The target is a UmuC domain-containing protein from Gammaproteobacteria.

Target sequence: MNAFFCSIEQMDHPEWQGKPVGVTNGATGTCIITCSYEARAWGVCTGMRVNRAREICPGFTQIASRPERYAEVSANIMDALLAITPDLEVFSVDEAFLARIIHKKGRTSFNQLI

Starting minibinder: LEYYFRLIDRAERIVDSVEEISESVLDRVENIMDEFVNEAIREGRPEFFIYGMAVLFLIDRMKERGRYSKKGLKKALNMAKNAVKRAQ

Computed backbone of the complex, before any changes:
């Protein structure tokens, strides 16, 4: 679950399932925001340079982030949580709460896109 | 779609079998809904992913707050079930 952006990309593009991929800030980004578990098996990690990832991970594919798509999915999750919230009192579903939950799942870069 | 219904049905039975939600019940439901979400990713089902993630986020919040709501958890599971029904 820590690869939220990659999960969305693999869900939308089945051809990348089971493959070592990494999401960057735009098509020319040099720093990996998050990567698939297949890439992590080769030692690719968040913050690694794309050129380094290509050196250590055969077949590593850079995917340009799609911030509008990630925001759409996040907003739909938030809408589902808000439909539950009146029954729970304990919840204030706001940007800070959702960002904290997503940070636990997808880390800091998703917050910058919301 | 039968696999998704089986997962939700299993989760609902666990929740319905107790009067009060405990952390151990939440762990069991979380494991089932992890399977639900992973299958939604594998099959490219965004709506199932959305509602499955909503259940997981609700569980995470209940654990963080230490406040457990059987009513809230049942509502979240039913929303996920309705997403699967819409795909029939």
């Amino acid at each position: 679950m820590n690869a939220f952006f990659c999960s969305i990309e693999q869900m939308d593009h089945p051809e990348w399932q089971g493959k070592p991929v990494g999401v960057t800030n735009g098509a020319t980004g040099t720093c990996i925001i998050t990567c698939s578990y297949e890439a992590r098996a080769w030692g690719v990690c968040t913050g690694m340079r794309v050129n380094r990832a290509r050196e250590i991970c055969p077949g590593f594919t850079q995917i340009a982030s799609r911030p509008e798509r990630y925001a759409e999915v996040s907003a739909n999750i938030m809408d589902a949580l808000l439909a539950i919230t009146p029954d729970l009192e304990v919840f204030s579903v706001d940007e800070a709460f959702l960002a904290r939950i997503i940070h636990k799942k997808g880390r800091t870069s998703f917050n910058q896109l919301i | 779609l039968e696999y998704y219904f089986r997962l939700i049905d299993r989760a609902e039975r666990i929740v319905d079998s107790v009067e009060e939600i405990s952390e151990s019940v939440l762990d069991r439901v979380e494991n089932i809904m992890d399977e639900f979400v992973n299958e939604a990713i594998r099959e490219g089902r965004p709506e199932f992913f959305i509602y499955g993630m909503a259940v997981l986020f609700l569980i995470d919040r209940m654990k963080e707050r230490g406040r457990y709501s059987k009513k809230g958890l049942k509502k979240a599971l039913n929303m996920a079930k309705n997403a699967v029904k819409r795909a029939q």

All structures, gains, losses and neutral results described here are computed rather than measured.

The first trial makes Leu56Gly in helix 3 of the starting binder, which serves as the initial template. The leucine has no lasting contact with the target. The change is predicted to weaken binding greatly, and the binder can no longer be placed reliably. Glycine is flexible and favors helices poorly, so the damage may be to the binder's own fold.

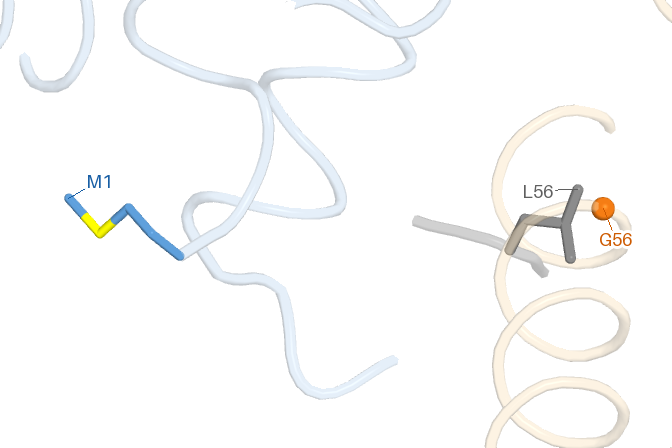
Leu56Gly with target Met1, showing the old side chain in gray, the new one in orange and target residues in blue. Throughout, dashed lines are the polar contacts of just the one model drawn; the description keeps to bonds found in a majority of the models.

Phe57Asn replaces a helix 3 ring that rests against target Ile77 and Leu81. Predicted binding is essentially unchanged, and the template stays. The asparagine touches target Leu81 and Phe97, while binder Asp60 gains a salt bridge to target Arg100. An aromatic ring seems dispensable here.

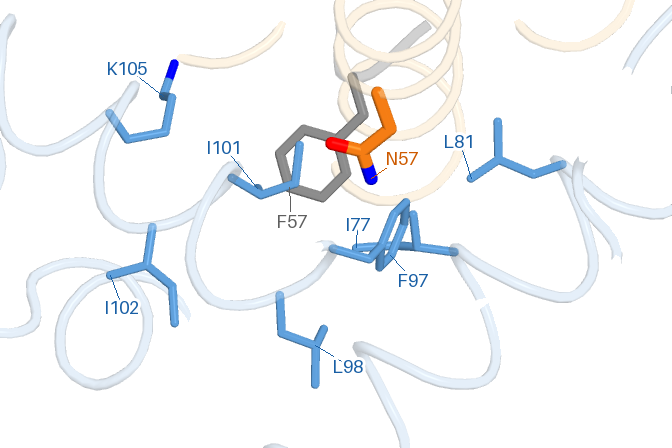
Phe57Asn among target Ile77, Leu81, Phe97 and Ile101.

Ala54Phe and Arg65Ile are tried together in helix 3, where the alanine lies against target Leu81 and the arginine grazes Val90. The result is a large predicted loss, with no dependable model of the complex. A ring may not fit the space that holds alanine's methyl group, though neither change is tested alone.

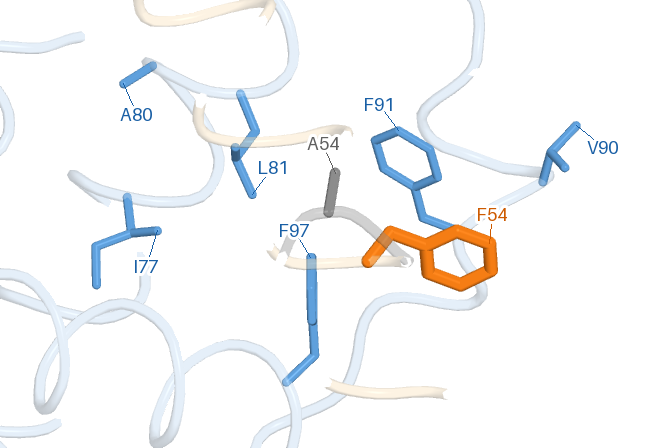
Ala54Phe with target Ile77, Ala80, Leu81 and Phe91.

The next trial pairs Phe49Leu with Arg61Tyr, both in helix 3. The phenylalanine contacts target Phe4, Met11 and Val73, and the arginine contacts Phe91. Together the changes are predicted to destabilize the complex. The tyrosine reaches target Phe91, Phe97 and Ile101, but the leucine keeps only Met11. Thinner packing at position 49 may outweigh whatever the tyrosine adds.

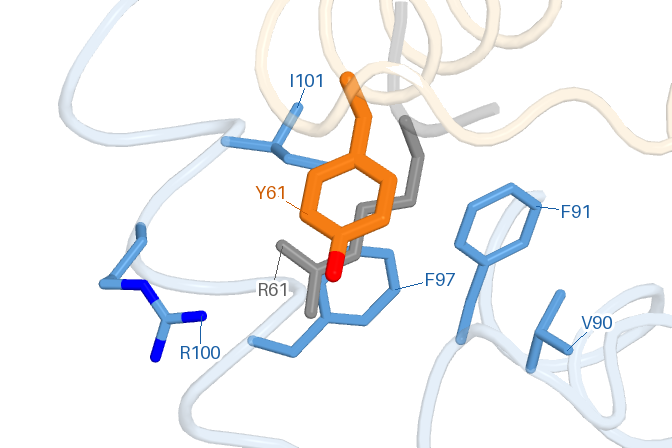
Arg61Tyr beside target Phe91, Phe97, Arg100 and Ile101.

Gly72Asp adds a side chain in helix 4, where the glycine only brushes target Ile84 and Leu88. It is predicted to strengthen binding and enters the template. The aspartate meets target Thr85, and the binder shifts: its Glu30 pairs with target Lys104, its Met53 trades target Met1 for Ile101 and Ile102, and its Leu58 leaves target Phe91. The benefit could come from this repositioning or from a firmer helix without glycine.

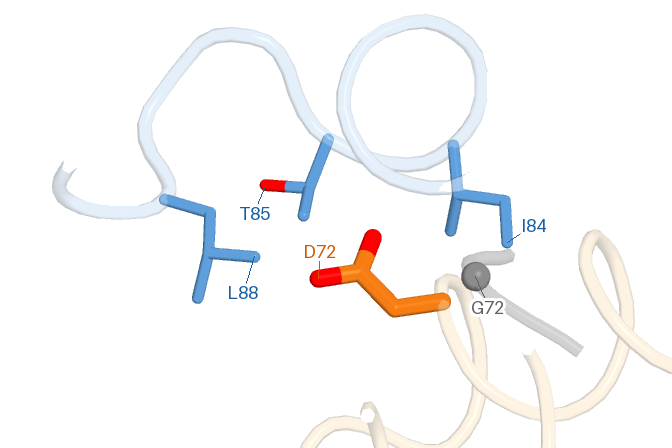
Gly72Asp near target Ile84, Thr85 and Leu88.

Pro46Ile and Phe57Glu come next, in helix 3. The proline makes glancing contact with target Met11 and Arg69, and the phenylalanine now sits against Leu81, Phe91 and Phe97. The pair gives a predicted gain, and both changes are carried forward. The isoleucine covers target Met11 and Val73, and the glutamate lies along Leu81 and Ile101, although binder Glu30 loses its salt bridge. Fuller nonpolar packing at 46 and an acid near basic target residues are both plausible contributors, and the trial cannot separate them.

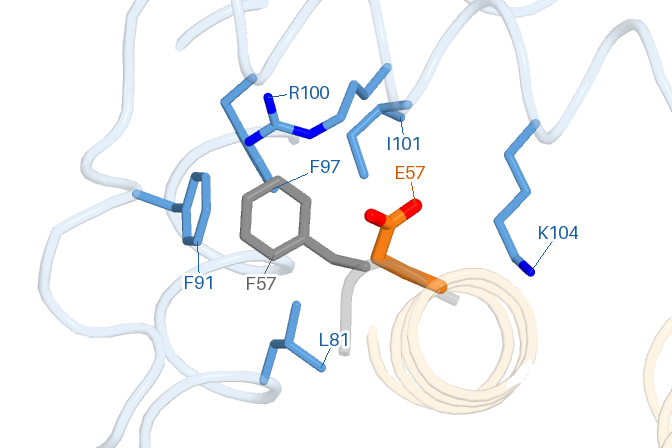
Phe57Glu with target Leu81, Phe91, Phe97, Arg100, Ile101 and Lys104.

Ile50Trp enlarges a helix 3 residue that sits against target Asn76 and Ile77. The change is predicted to destabilize the complex severely. Tryptophan touches the same residues, and binder Asp72 loses contact with target Ile84. These contacts hardly explain so large an effect, but the bulky ring may keep the helices from seating closely.

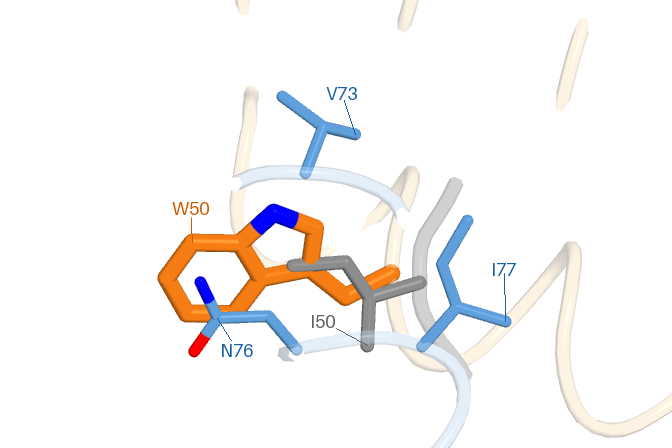
Ile50Trp beside target Val73, Asn76 and Ile77.

Ile41Asn in helix 2 is combined with Leu56Tyr in helix 3. The isoleucine touches target Ser7 and Met11 and makes a backbone hydrogen bond to Gln17, while the leucine just reaches Lys104. A predicted loss follows. The asparagine keeps the backbone bond and hydrogen bonds to target Ser7 but gives up Met11, and binder Phe49 parts from target Val73. The tyrosine bonds to the backbone of target Ser109 and leans on Phe110. These additions may not repay the lost nonpolar packing.

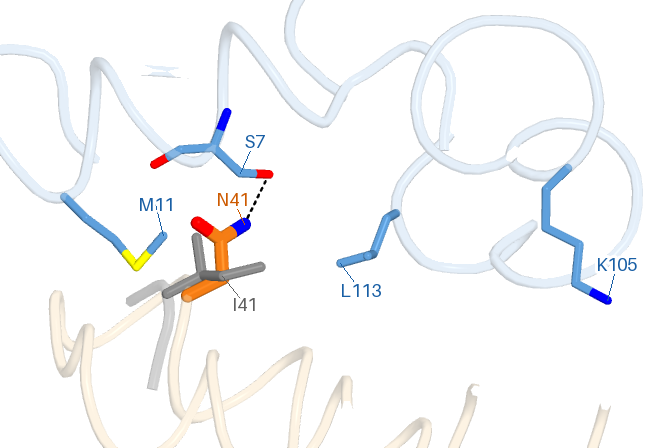
Ile41Asn with target Ser7 and Met11.

Ile50Tyr puts a different ring in place of the isoleucine facing target Asn76 and Ile77. It is predicted to weaken binding. The tyrosine hydrogen bonds to target Asn76 and reaches Val73, but no longer touches Ile77. It costs less than tryptophan, yet both results suggest that a compact, branched side chain fits this spot better.

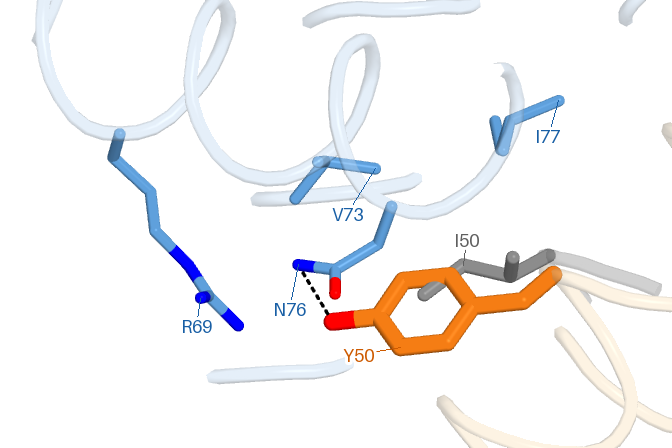
Ile50Tyr among target Arg69, Val73, Asn76 and Ile77.

Ile50Trp is then paired with its neighbor Tyr51Met. In the template, the isoleucine meets target Asn76 and Ile77, and the tyrosine covers Ala80. The predicted loss is large, and no reliable bound arrangement emerges. Tryptophan alone is already very costly, so the methionine evidently fails to rescue it, and its own effect is unknown.

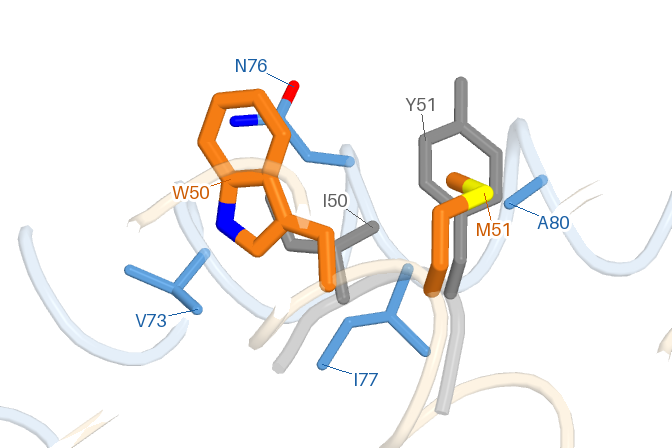
Ile50Trp and Tyr51Met with target Val73, Asn76, Ile77 and Ala80.

Arg61Ile replaces a helix 3 arginine that now touches target Leu88 and lies close to the similarly charged Arg100. This change is predicted to stabilize the complex greatly, and it joins the template. The isoleucine nestles among target Leu81, Leu88 and Phe91, while binder Glu57 moves off target Leu81. It probably both removes charge repulsion and gives a hydrophobic patch a matching partner.

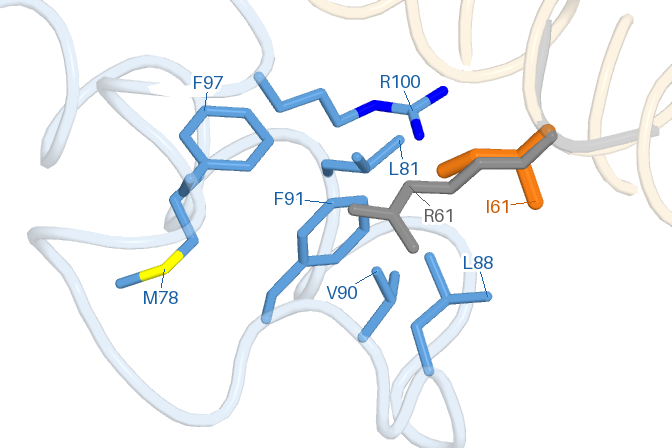
Arg61Ile among target Leu81, Leu88, Phe91 and Arg100.

In helix 4, Met79Phe replaces a methionine lying across target Ala80 and Ile84. Binding is predicted to weaken. The ring contacts target Ala83 and Ile84, while binder Ile61 loses target Phe91 and binder Asp72 loses target Ile84. A rigid ring may follow this surface less well than flexible methionine, disturbing the packing nearby.

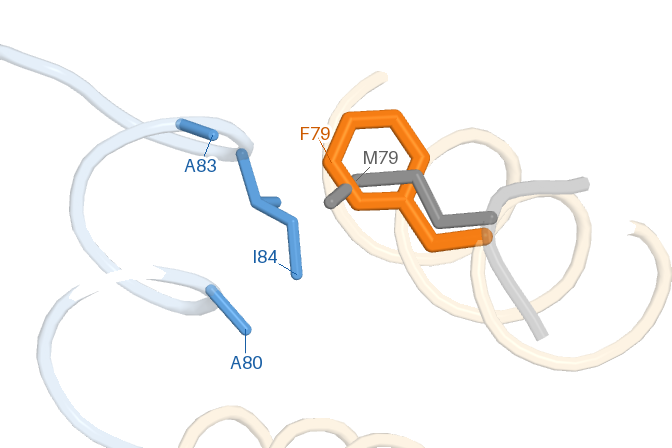
Met79Phe beside target Ala80, Ala83 and Ile84.

Glu57Ala removes a helix 3 acid that, in the current template, forms salt bridges with target Arg100 and Lys104. The outcome is a predicted loss. Alanine touches target Leu81 and Phe97 but cannot pair with a charge, and binder Leu56 and Leu58 lose target Arg107 and Leu81, respectively. This single change suggests that the glutamate's charge is useful in the present arrangement.

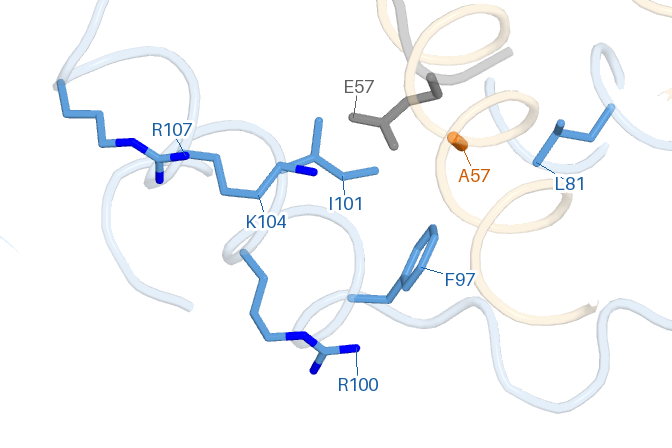
Glu57Ala with target Leu81, Phe97, Arg100 and Lys104.

Leu58Phe enlarges a helix 3 residue in contact with target Leu81. The predicted effect is neutral, so the template keeps leucine. The ring spans target Leu81, Ile84 and Leu88, but binder Ile61 loses target Leu88 and Phe91. Packing gained at one position appears to be given up at the other.

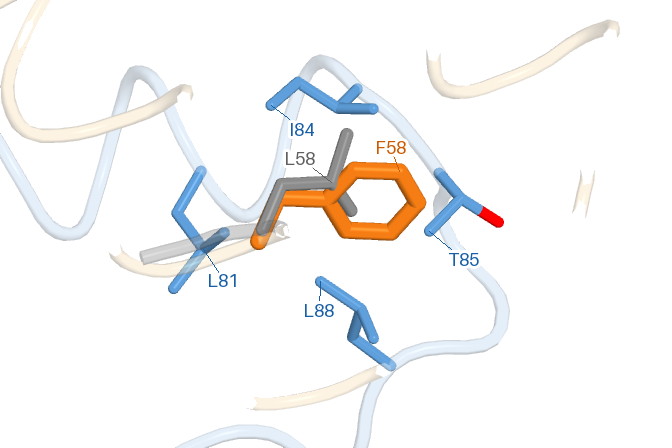
Leu58Phe among target Leu81, Ile84, Thr85 and Leu88.

Glu57Leu and Glu64Met exchange helix 3 acids for nonpolar residues. Both glutamates pair with target Arg100, and the one at 57 also pairs with Lys104. The combination is predicted to destabilize the complex. The leucine contacts target Leu81, Ala96, Phe97 and Arg100, and the methionine meets Glu95 and Ala96. The binder shifts, bringing its Glu30 and Asp34 to target Arg100 while its Asp60 and Ile61 lose their respective links to target Lys104 and Phe91. The new contacts seem a poor substitute for the original charge network, though the cost cannot be assigned to either change.

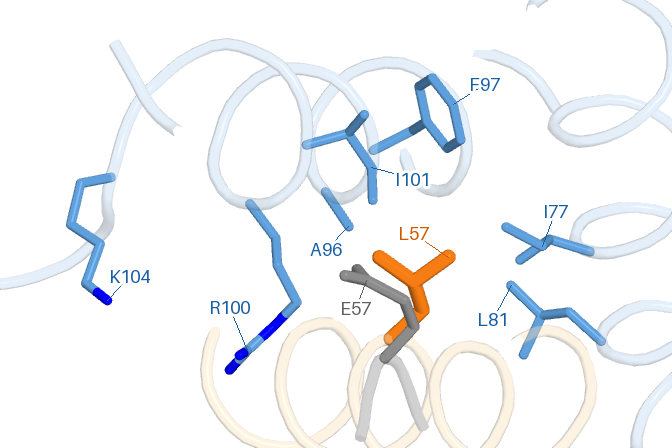
Glu57Leu with target Leu81, Ala96, Phe97, Arg100 and Lys104.

Arg42Gln alters a helix 2 residue that only skims target Gln17. Predicted binding stays about level, and the change is not kept. Glutamine makes the same marginal contact, suggesting that this side chain contributes little to the interface.

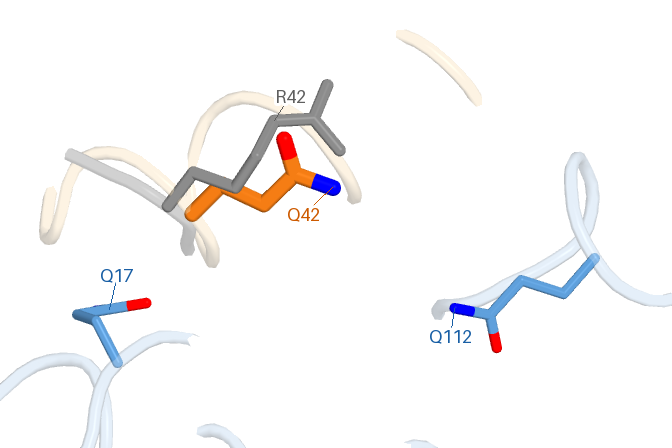
Arg42Gln near target Gln17 and Gln112.

The best design overall carries Pro46Ile, Phe57Glu, Arg61Ile and Gly72Asp. It shows a large predicted gain over the start, and its interface is modelled with confidence.

Final sequence: LEYYFRLIDRAERIVDSVEEISESVLDRVENIMDEFVNEAIREGRIEFFIYGMAVLELIDIMKERGRYSKKDLKKALNMAKNAVKRAQ

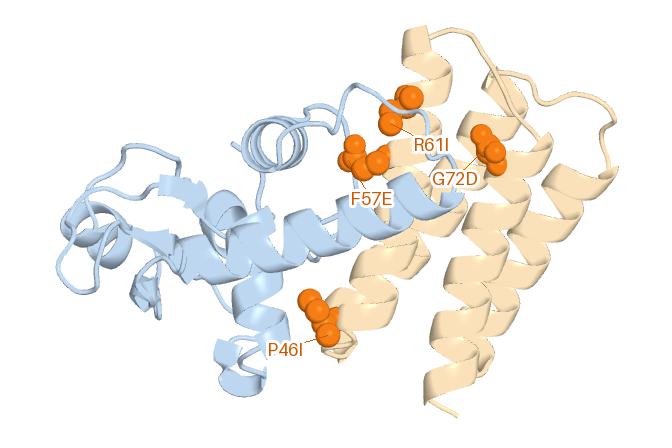
The whole final complex, with the target in pale blue, the binder in pale orange and side chains that differ from the start as orange spheres.

The predictions favor a binder that lays a closely fitted hydrophobic face along this target. At one end, binder Ile41, Ile46 and Phe49 gather around target Met11. In the middle, binder Ile50 and Met53 cover target Ile77, with isoleucine preferred to the aromatics tried at 50. Further along, binder Leu58 meets target Leu81, and a branched nonpolar residue at 61, the clearest single improvement, fills the target patch of Leu81, Leu88 and Phe91. On helix 4, beside target Ile84, aspartate is favored over glycine at 72 and methionine over phenylalanine at 79.

Next to this face, the predictions favor acids, with binder Glu57, Asp60 and Glu64 matching the target's basic group of Arg100, Lys104 and Arg107. They argue against a positive charge at binder position 61, nonpolar replacements for Glu57, glycine at 56, and rings at 50 or 79. On the less certain evidence of paired changes, they also disfavor bulk at 54, a polar residue at 41 and a smaller side chain at 49.